Scientist: The target is YacB from Pseudomonadota: MIELFWTPEAIQDRDDIYDYIEADNPVAALDLDELFEEKAALLVDHPSLGRVGRVAGTCELVAHRSYLLIYDVAGDLVRVLNVVHTSRQWPPVRE

The starting nanobody is: EVQLVESGGGVVQPGGSLRLSCAASGFTLSSYIMYWYRQAAGIERELIASILRNGSTYYADSVKGRFTISRDNSENTMYLQMNSLRAEDTGLYYCVKADYERLSAQLLSVVRHWGQGTLVTVSS

Backbone model:
């Protein structure tokens, strides 16, 4: 049985994205956040759906044309580590 | 009451086609992620196709390009069109409704509702 876990960092990413979009369009902000949830939930049954991630040990799923879910699979658990914009450098800070 | 009734299974020769149906009742099919799973004898169930609430579809590599999942929301019915069937496609095919339950801000659990299955046999 695989379950879905959102790290505190991924929750913060979702909140930040929601707040950014809500300023202009509250309906779009909600719709996008629900899409992240649904795409991540799909990984419970399709853990290999994403591509091998840029950070070793992670995978990346294109959840939206502008956003990636960064995740890993540990036994029966799918962990979403971050939600990142596709135009942003990933991994971010090196030093 | 949630009910999922599969139909359309049968015996078919290699290279043939079948269309499976899953009639749903007790819920609106388009409001949930829906799956087709299959199980060959002695093997764990394999997820082969999924359709998201927005209509986007995903397939296992073993069936991609040969199988097509679709739905008809007016009939509350999901379909699996299976083309170019092979012996290894033989198995019991299940329609599955995925219910996601939030246990905390960080944790989602999945409860799956399964149909009874419809048997597909690909043999010469």
């Amino acid at each position: 049985m695989i379950e879905l876990f959102w790290t505190p960092e991924a929750i913060q990413d979702r909140d930040d994205i929601y707040d950014y979009i809500e300023a202009d369009n509250p309906v779009a902000a909600l719709d996008l956040d629900e899409l992240f949830e649904e795409k991540a939930a799909l990984l419970v049954d399709h853990p290999s759906l994403g591509r091998v991630g840029r950070v070793a040990g992670t995978c990346e799923l294109v959840a939206h044309r502008s956003y990636l879910l960064i995740y890993d699979v540990a036994g029966d658990l799918v962990r979403v580590l971050n939600v990142v914009h596709t135009s942003r450098q990933w991994p971010p800070v090196r030093e | 009451e949630v009910q999922l009734v599969e139909s359309g299974g049968g015996v078919v020769q290699p290279g043939g086609s079948l269309r499976l149906s899953c009639a749903a009742s007790g819920f609106t099919l388009s409001s949930y992620i829906m799956y087709w799973y299959r199980q060959a004898a002695g093997i764990e169930r394999e997820l082969i196709a999924s359709i998201l609430r927005n209509g986007s579809t995903y397939y296992a590599d073993s069936v991609k390009g040969r199988f097509t999942i679709s739905r008809d929301n007016s009939e509350n019915t999901m379909y699996l069109q299976m083309n170019s069937l092979r012996a290894e496609d033989t198995g019991l095919y299940y329609c599955v409704k995925a219910d996601y339950e939030r246990l905390s801000a960080q944790l989602l659990s999945v409860v799956r509702h399964w149909g009874q299955g419809t048997l597909v046999t690909v043999s010469s």

Colleague: All structures and binding effects here come from computed models of the complex, not from measurements.

Scientist: Numbering sequentially along each chain, the first mutant is R102T+L108F, in the binder's CDR3. What do the old residues touch, and how does it fare?

Colleague: The starting design, our reference, has no reliable placement on YacB, so their partners are unknown. The pair is predicted to be tolerated, with no real gain. The mutant's placement is also uncertain, and the reference stays.

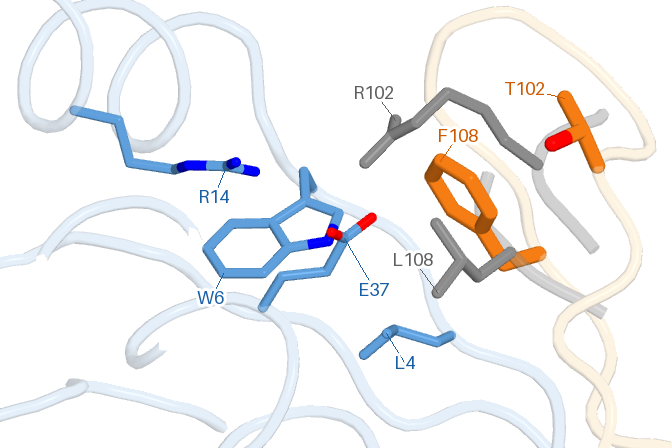
R102T+L108F near target Leu4, Trp6, Arg14 and Glu37, with old side chains gray, new ones orange and target residues blue. The close-ups each come from a single predicted structure, whose polar contacts are dashed; only those that persist from model to model count as bonds in the text.

Scientist: What about Y35H+R53F, in CDR1 and CDR2?

Colleague: That is predicted to diminish binding. It shrinks one aromatic side chain and trades a positive charge for a ring, but without a dependable pose I can't say which matters.

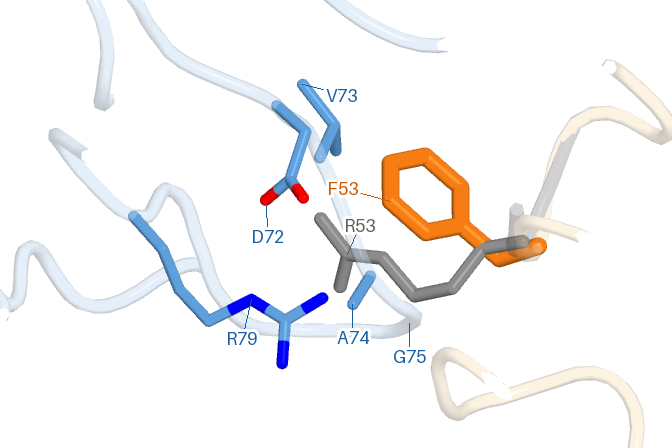
R53F, with the old binder laid onto the new pose, near target Asp72, Val73 and Arg79.

Scientist: And Y35L+S109D, removing a CDR1 ring and adding an acid to CDR3?

Colleague: These swaps are predicted to be tolerated. The binder still has no clear position, and neither is kept.

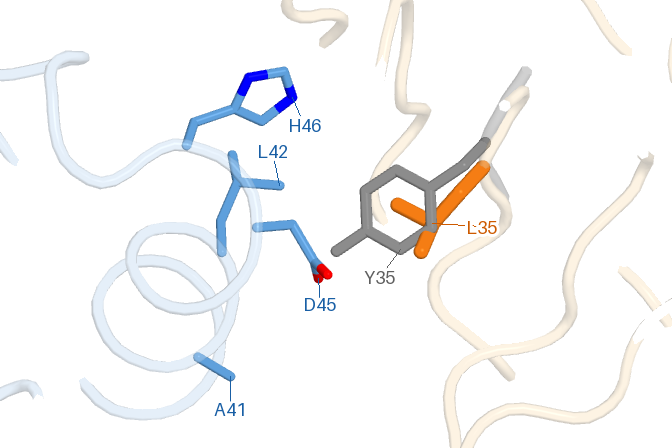
Y35L beside target Ala41, Leu42, Asp45 and His46.

Scientist: Q106G+L107S trims neighbouring CDR3 side chains. What happens?

Colleague: It is predicted to be damaging. Glycine and serine may loosen the loop and offer less surface to bury, though there are no trustworthy contacts to confirm it.

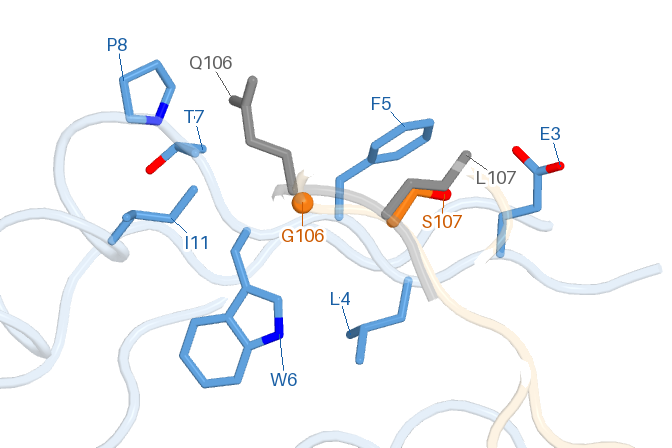
Q106G+L107S with target residues Glu3 to Pro8 and Ile11.

Scientist: How does L108K do alone?

Colleague: It is predicted to diminish binding. The pose is unresolved, but phenylalanine was tolerated here in the first mutant, so this CDR3 position may prefer a hydrophobic side chain to a charged one.

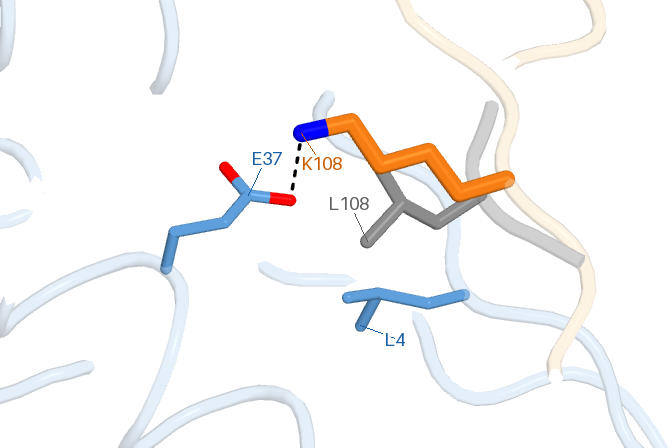
L108K beside target Leu4 and Glu37.

Scientist: And Q106R, in the same loop?

Colleague: The prediction is that it's damaging. Arginine is longer than glutamine and positively charged. Either could be the trouble, and the uncertain model can't distinguish them.

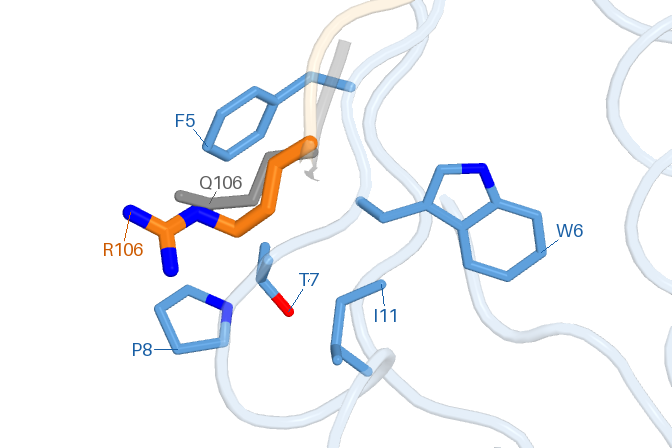
Q106R near target Phe5, Trp6 and Ile11.

Scientist: L52D+R112Q makes both CDR2 and CDR3 more negative. What follows?

Colleague: The pair is predicted to diminish binding. Negative charge may suit this acidic target poorly, but that is an inference from sequence, with no settled pose behind it.

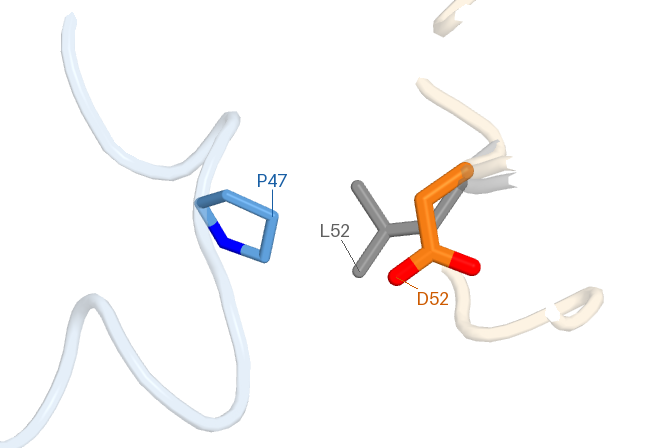
L52D near target Pro47, with the old binder superimposed on the new pose.

Scientist: What of Y58K+V110A, also in CDR2 and CDR3?

Colleague: That mutant is predicted to be damaging. Both swaps give up hydrophobic bulk, although no reliable contacts explain the result.

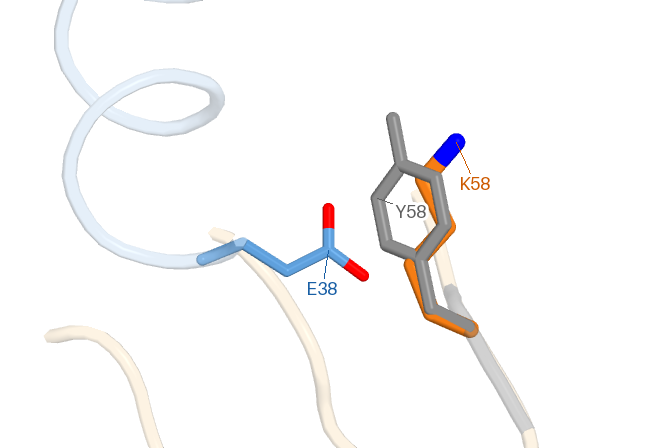
Y58K near target Glu38, with the old binder overlaid on the new pose.

Scientist: Y100E+R102E puts acids into CDR3. How does that compare?

Colleague: It is predicted to diminish binding, so the start remains the reference. Charge repulsion or loss of the ring might contribute, but the placement is too doubtful to tell.

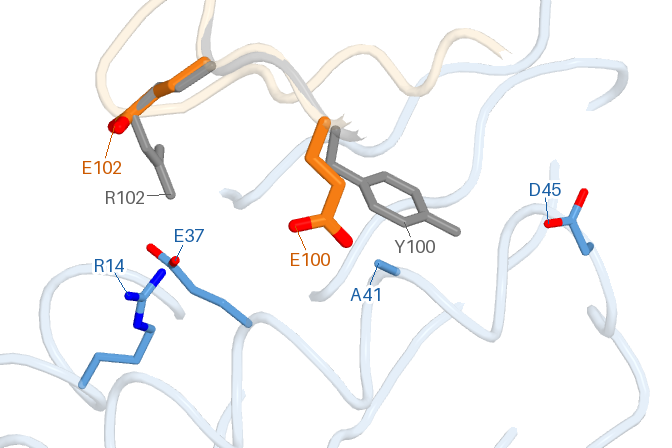
Y100E+R102E with target Arg14, Glu37, Ala41 and Asp45.

Scientist: What does I33L do, in CDR1?

Colleague: It is predicted to boost binding greatly and becomes the reference. The binder now takes a well-defined pose, with its Leu33 against Glu38, Ala41 and Leu42 on a target helix. Leucine branches farther from the backbone than isoleucine, so the gain probably comes from a shape that fits this patch better.

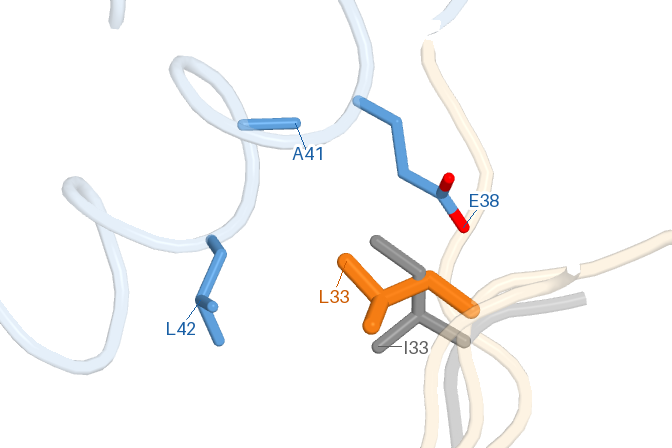
I33L beside target Glu38, Ala41 and Leu42.

Scientist: On that background, what about S109K?

Colleague: Binder Ser109 hydrogen-bonds to the backbone of target Met1. The swap is predicted to be tolerated, and isn't carried forward. Lysine rests against Met1 instead, perhaps making up for the lost bond.

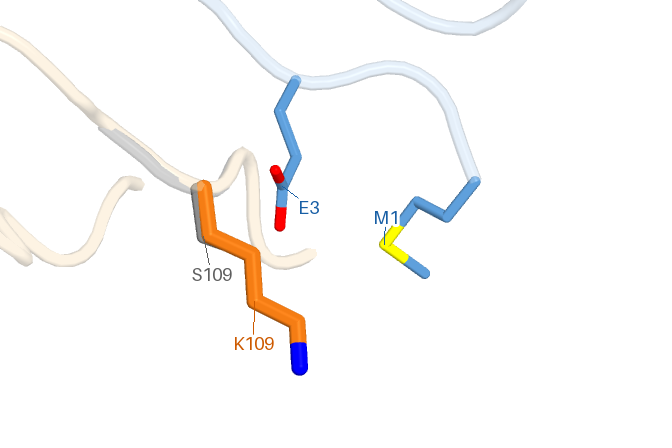
S109K near target Met1 and Glu3.

Scientist: And Y32A+L107P?

Colleague: Tyr32 in CDR1 only grazes target Glu38, while Leu107 in CDR3 lies against target Ile2 and Phe5. Together the swaps are predicted to be severely damaging, and the pose becomes unreliable. Proline could distort the loop where it meets the target's strand, but its effect isn't separated from losing the tyrosine.

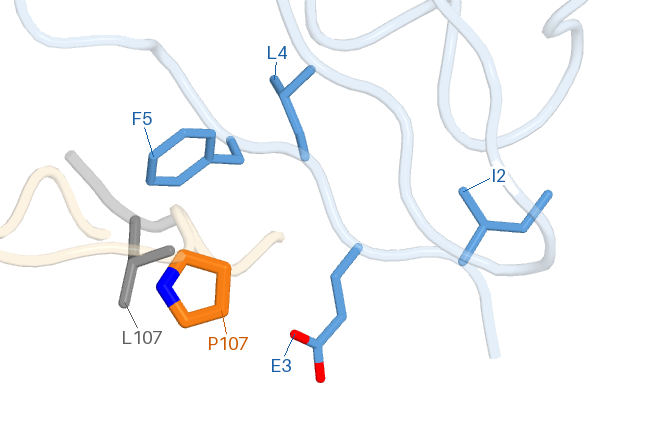
L107P with target Ile2, Glu3, Leu4 and Phe5.

Scientist: How about Y100I+A105P, both in CDR3?

Colleague: Binder Tyr100 contacts target Glu37 and Ala41, and binder Ala105 just brushes target Ile11. This mutant is predicted to be advantageous, and both swaps join the reference. Ile100 keeps the same partners, while Pro105 lightly touches target Trp6 and Ile11. Binder Arg102 also no longer sits close to target Arg14. Relief of that repulsion or a stiffer loop could help, though neither swap can take the credit alone.

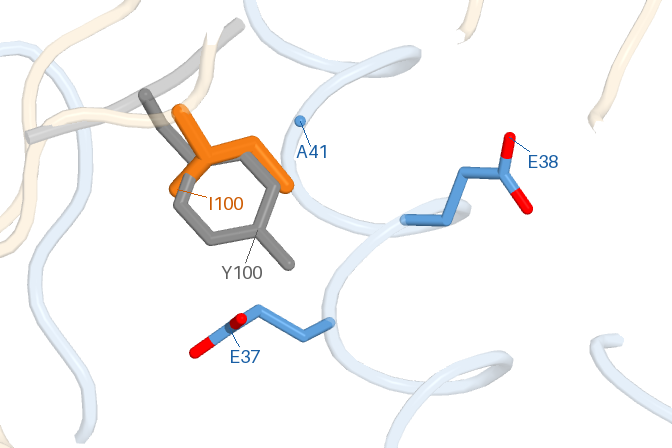
Y100I beside target Glu37, Glu38 and Ala41.

Scientist: What is the effect of L52A+R53Y in CDR2?

Colleague: Binder Leu52 sits against target Glu38 and Lys39. Its neighbour Arg53 forms salt bridges and hydrogen bonds with target Glu34 and Glu38. Replacing both is predicted to diminish binding sharply, leaving no credible pose. Alanine probably covers too little of the helix, and tyrosine cannot supply the charge that matches those acids, but their shares are unknown.

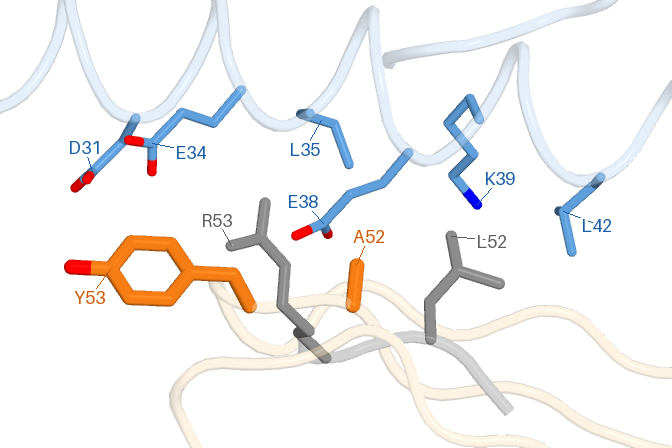
L52A+R53Y near target Glu34, Leu35, Glu38 and Lys39.

Scientist: And L33I+L103I?

Colleague: Binder Leu33 spans target Glu38, Ala41 and Leu42, and Leu103 in CDR3 meets target Ile2. The pair is predicted to be damaging. Ile33 retains only Glu38, and Ile103 scarcely reaches target Glu3. Binder Arg53 also loses its salt bridge to target Glu34, and binder Ile100 its contact with target Glu37. This fits the earlier preference for leucine at 33, though the swap at 103 may contribute.

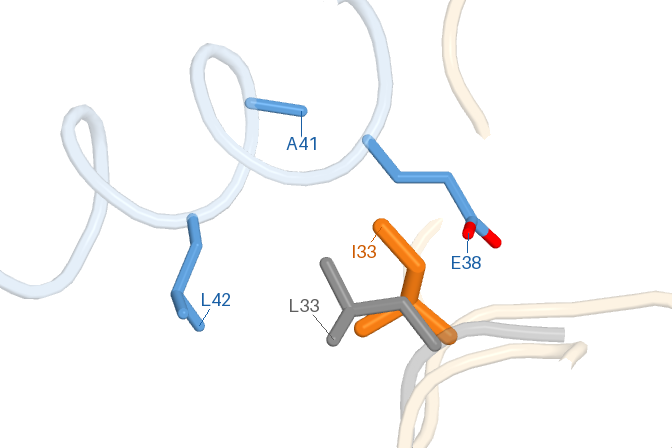
L33I with target Glu38, Ala41 and Leu42.

Scientist: Y35R+L108K adds positive charge. How does it fare?

Colleague: Binder Tyr35 leans on target Leu42 and Asp45 and hydrogen-bonds to the latter. Binder Leu108 pairs its backbone with that of target Glu3 and Leu4, and nestles against Leu4 and Glu37. The mutant is predicted to be highly damaging and can't be placed with confidence. These sites probably need close packing more than a charge to match nearby acids. L108K alone was unfavorable earlier, whereas Y35R's part isn't isolated.

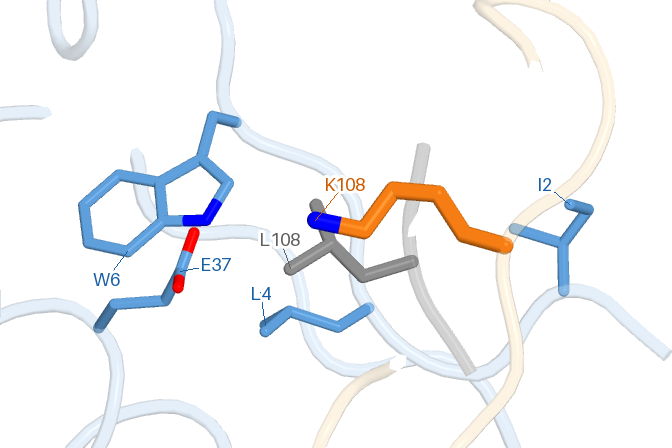
L108K, with the mutant laid onto the earlier design's pose, near target Ile2, Leu4, Trp6 and Glu37.

Scientist: What about L33I+Q106G?

Colleague: Binder Leu33 has the same helix partners as before. Binder Gln106 lies against target Phe5, Trp6 and Ile11, and both its backbone and side chain hydrogen-bond to Trp6's backbone. The combination is predicted to diminish binding greatly. Gly106 keeps only the backbone bond, and Ile33 again touches only target Glu38. Binder Leu52 gains contact with target Leu42, but binder Tyr35 no longer presses against target Asp45. Weakening the hold on helix and strand together may explain the large drop.

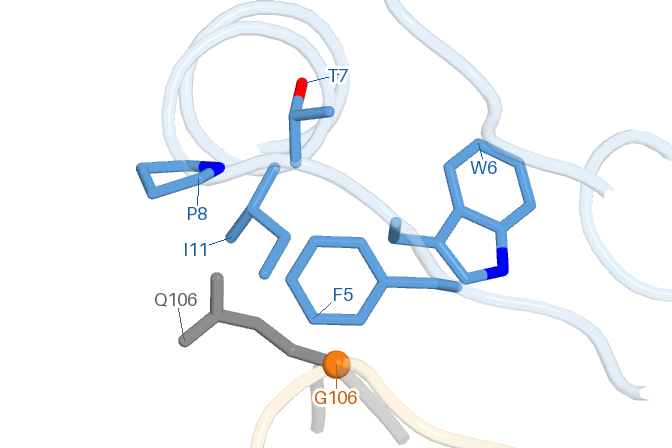
Q106G beside target Phe5, Trp6 and Ile11.

Scientist: And L107F+S109W, in CDR3?

Colleague: Binder Leu107 contacts target Ile2 and Phe5, while binder Ser109 now only skims target Met1 and Glu3. The pair is predicted to boost binding and is kept. Phe107 holds the same partners, and Trp109 lies against target Ile2 and Glu3. Packing is lost between binder Gln106 and target Trp6, and between binder Val110 and target Ala41. The larger rings plausibly bury enough surface to outweigh that, though the gain belongs to the pair.

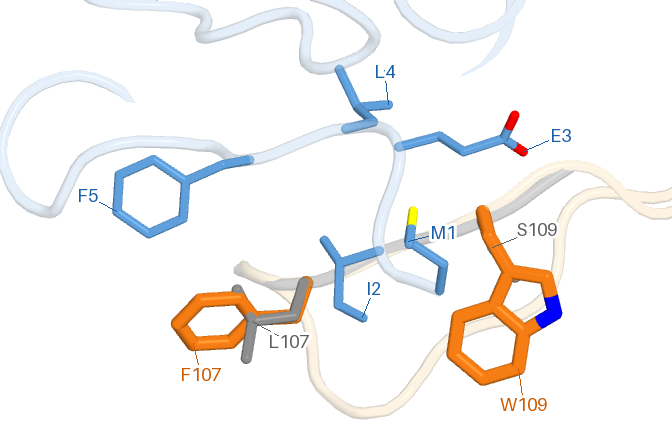
L107F+S109W with target residues Met1 to Phe5.

Scientist: Which design comes out best overall?

Colleague: The one carrying I33L+Y100I+A105P+L107F+S109W. Its interface is confidently modelled, and the combined swaps are predicted to be strongly advantageous over the start. Its sequence is: EVQLVESGGGVVQPGGSLRLSCAASGFTLSSYLMYWYRQAAGIERELIASILRNGSTYYADSVKGRFTISRDNSENTMYLQMNSLRAEDTGLYYCVKADIERLSPQFLWVVRHWGQGTLVTVSS

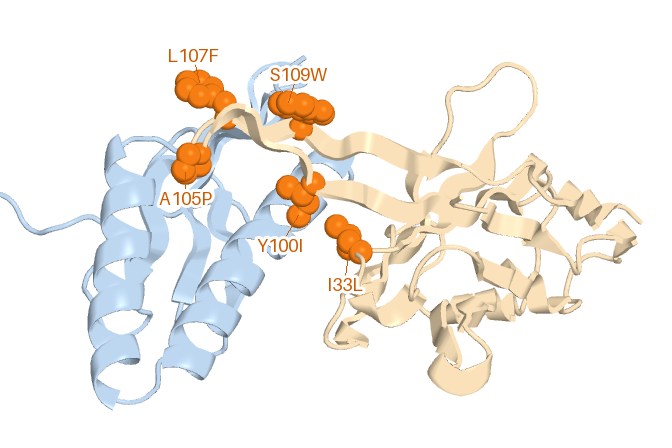
The final complex, with the target pale blue, the binder pale orange and side chains that differ from the start as orange spheres.

Scientist: So what does YacB want from a binder?

Colleague: The predictions favor holding both its helix and its N-terminal strand. On the helix, the clearest preference is leucine over isoleucine at binder position 33, facing target Glu38, Ala41 and Leu42. Binder Leu52 and Ile100 add hydrophobic packing. Binder tyrosines supply hydrogen bonds, Tyr35 and framework Tyr37 to target Asp45, and Tyr58 to target Lys39. Binder arginines match the target's acids: Arg53 with Glu38, Arg102 with Glu37, and Arg112 with Glu3 and Asp45.

Along the strand, the models favor backbone pairing through binder Gln106 and Leu108, with glutamine's side chain intact and a hydrophobic residue at 108. Aromatic residues at 107 and 109, favored as a pair, cover target Ile2, Glu3 and Phe5.

They argue against arginine at binder position 106 and lysine at 108. Less certainly, since those swaps came in pairs, they also discourage glycine at 106, proline or serine at 107, removing Leu52 or Arg53, and putting charges at the packing positions 35, 58 and 100.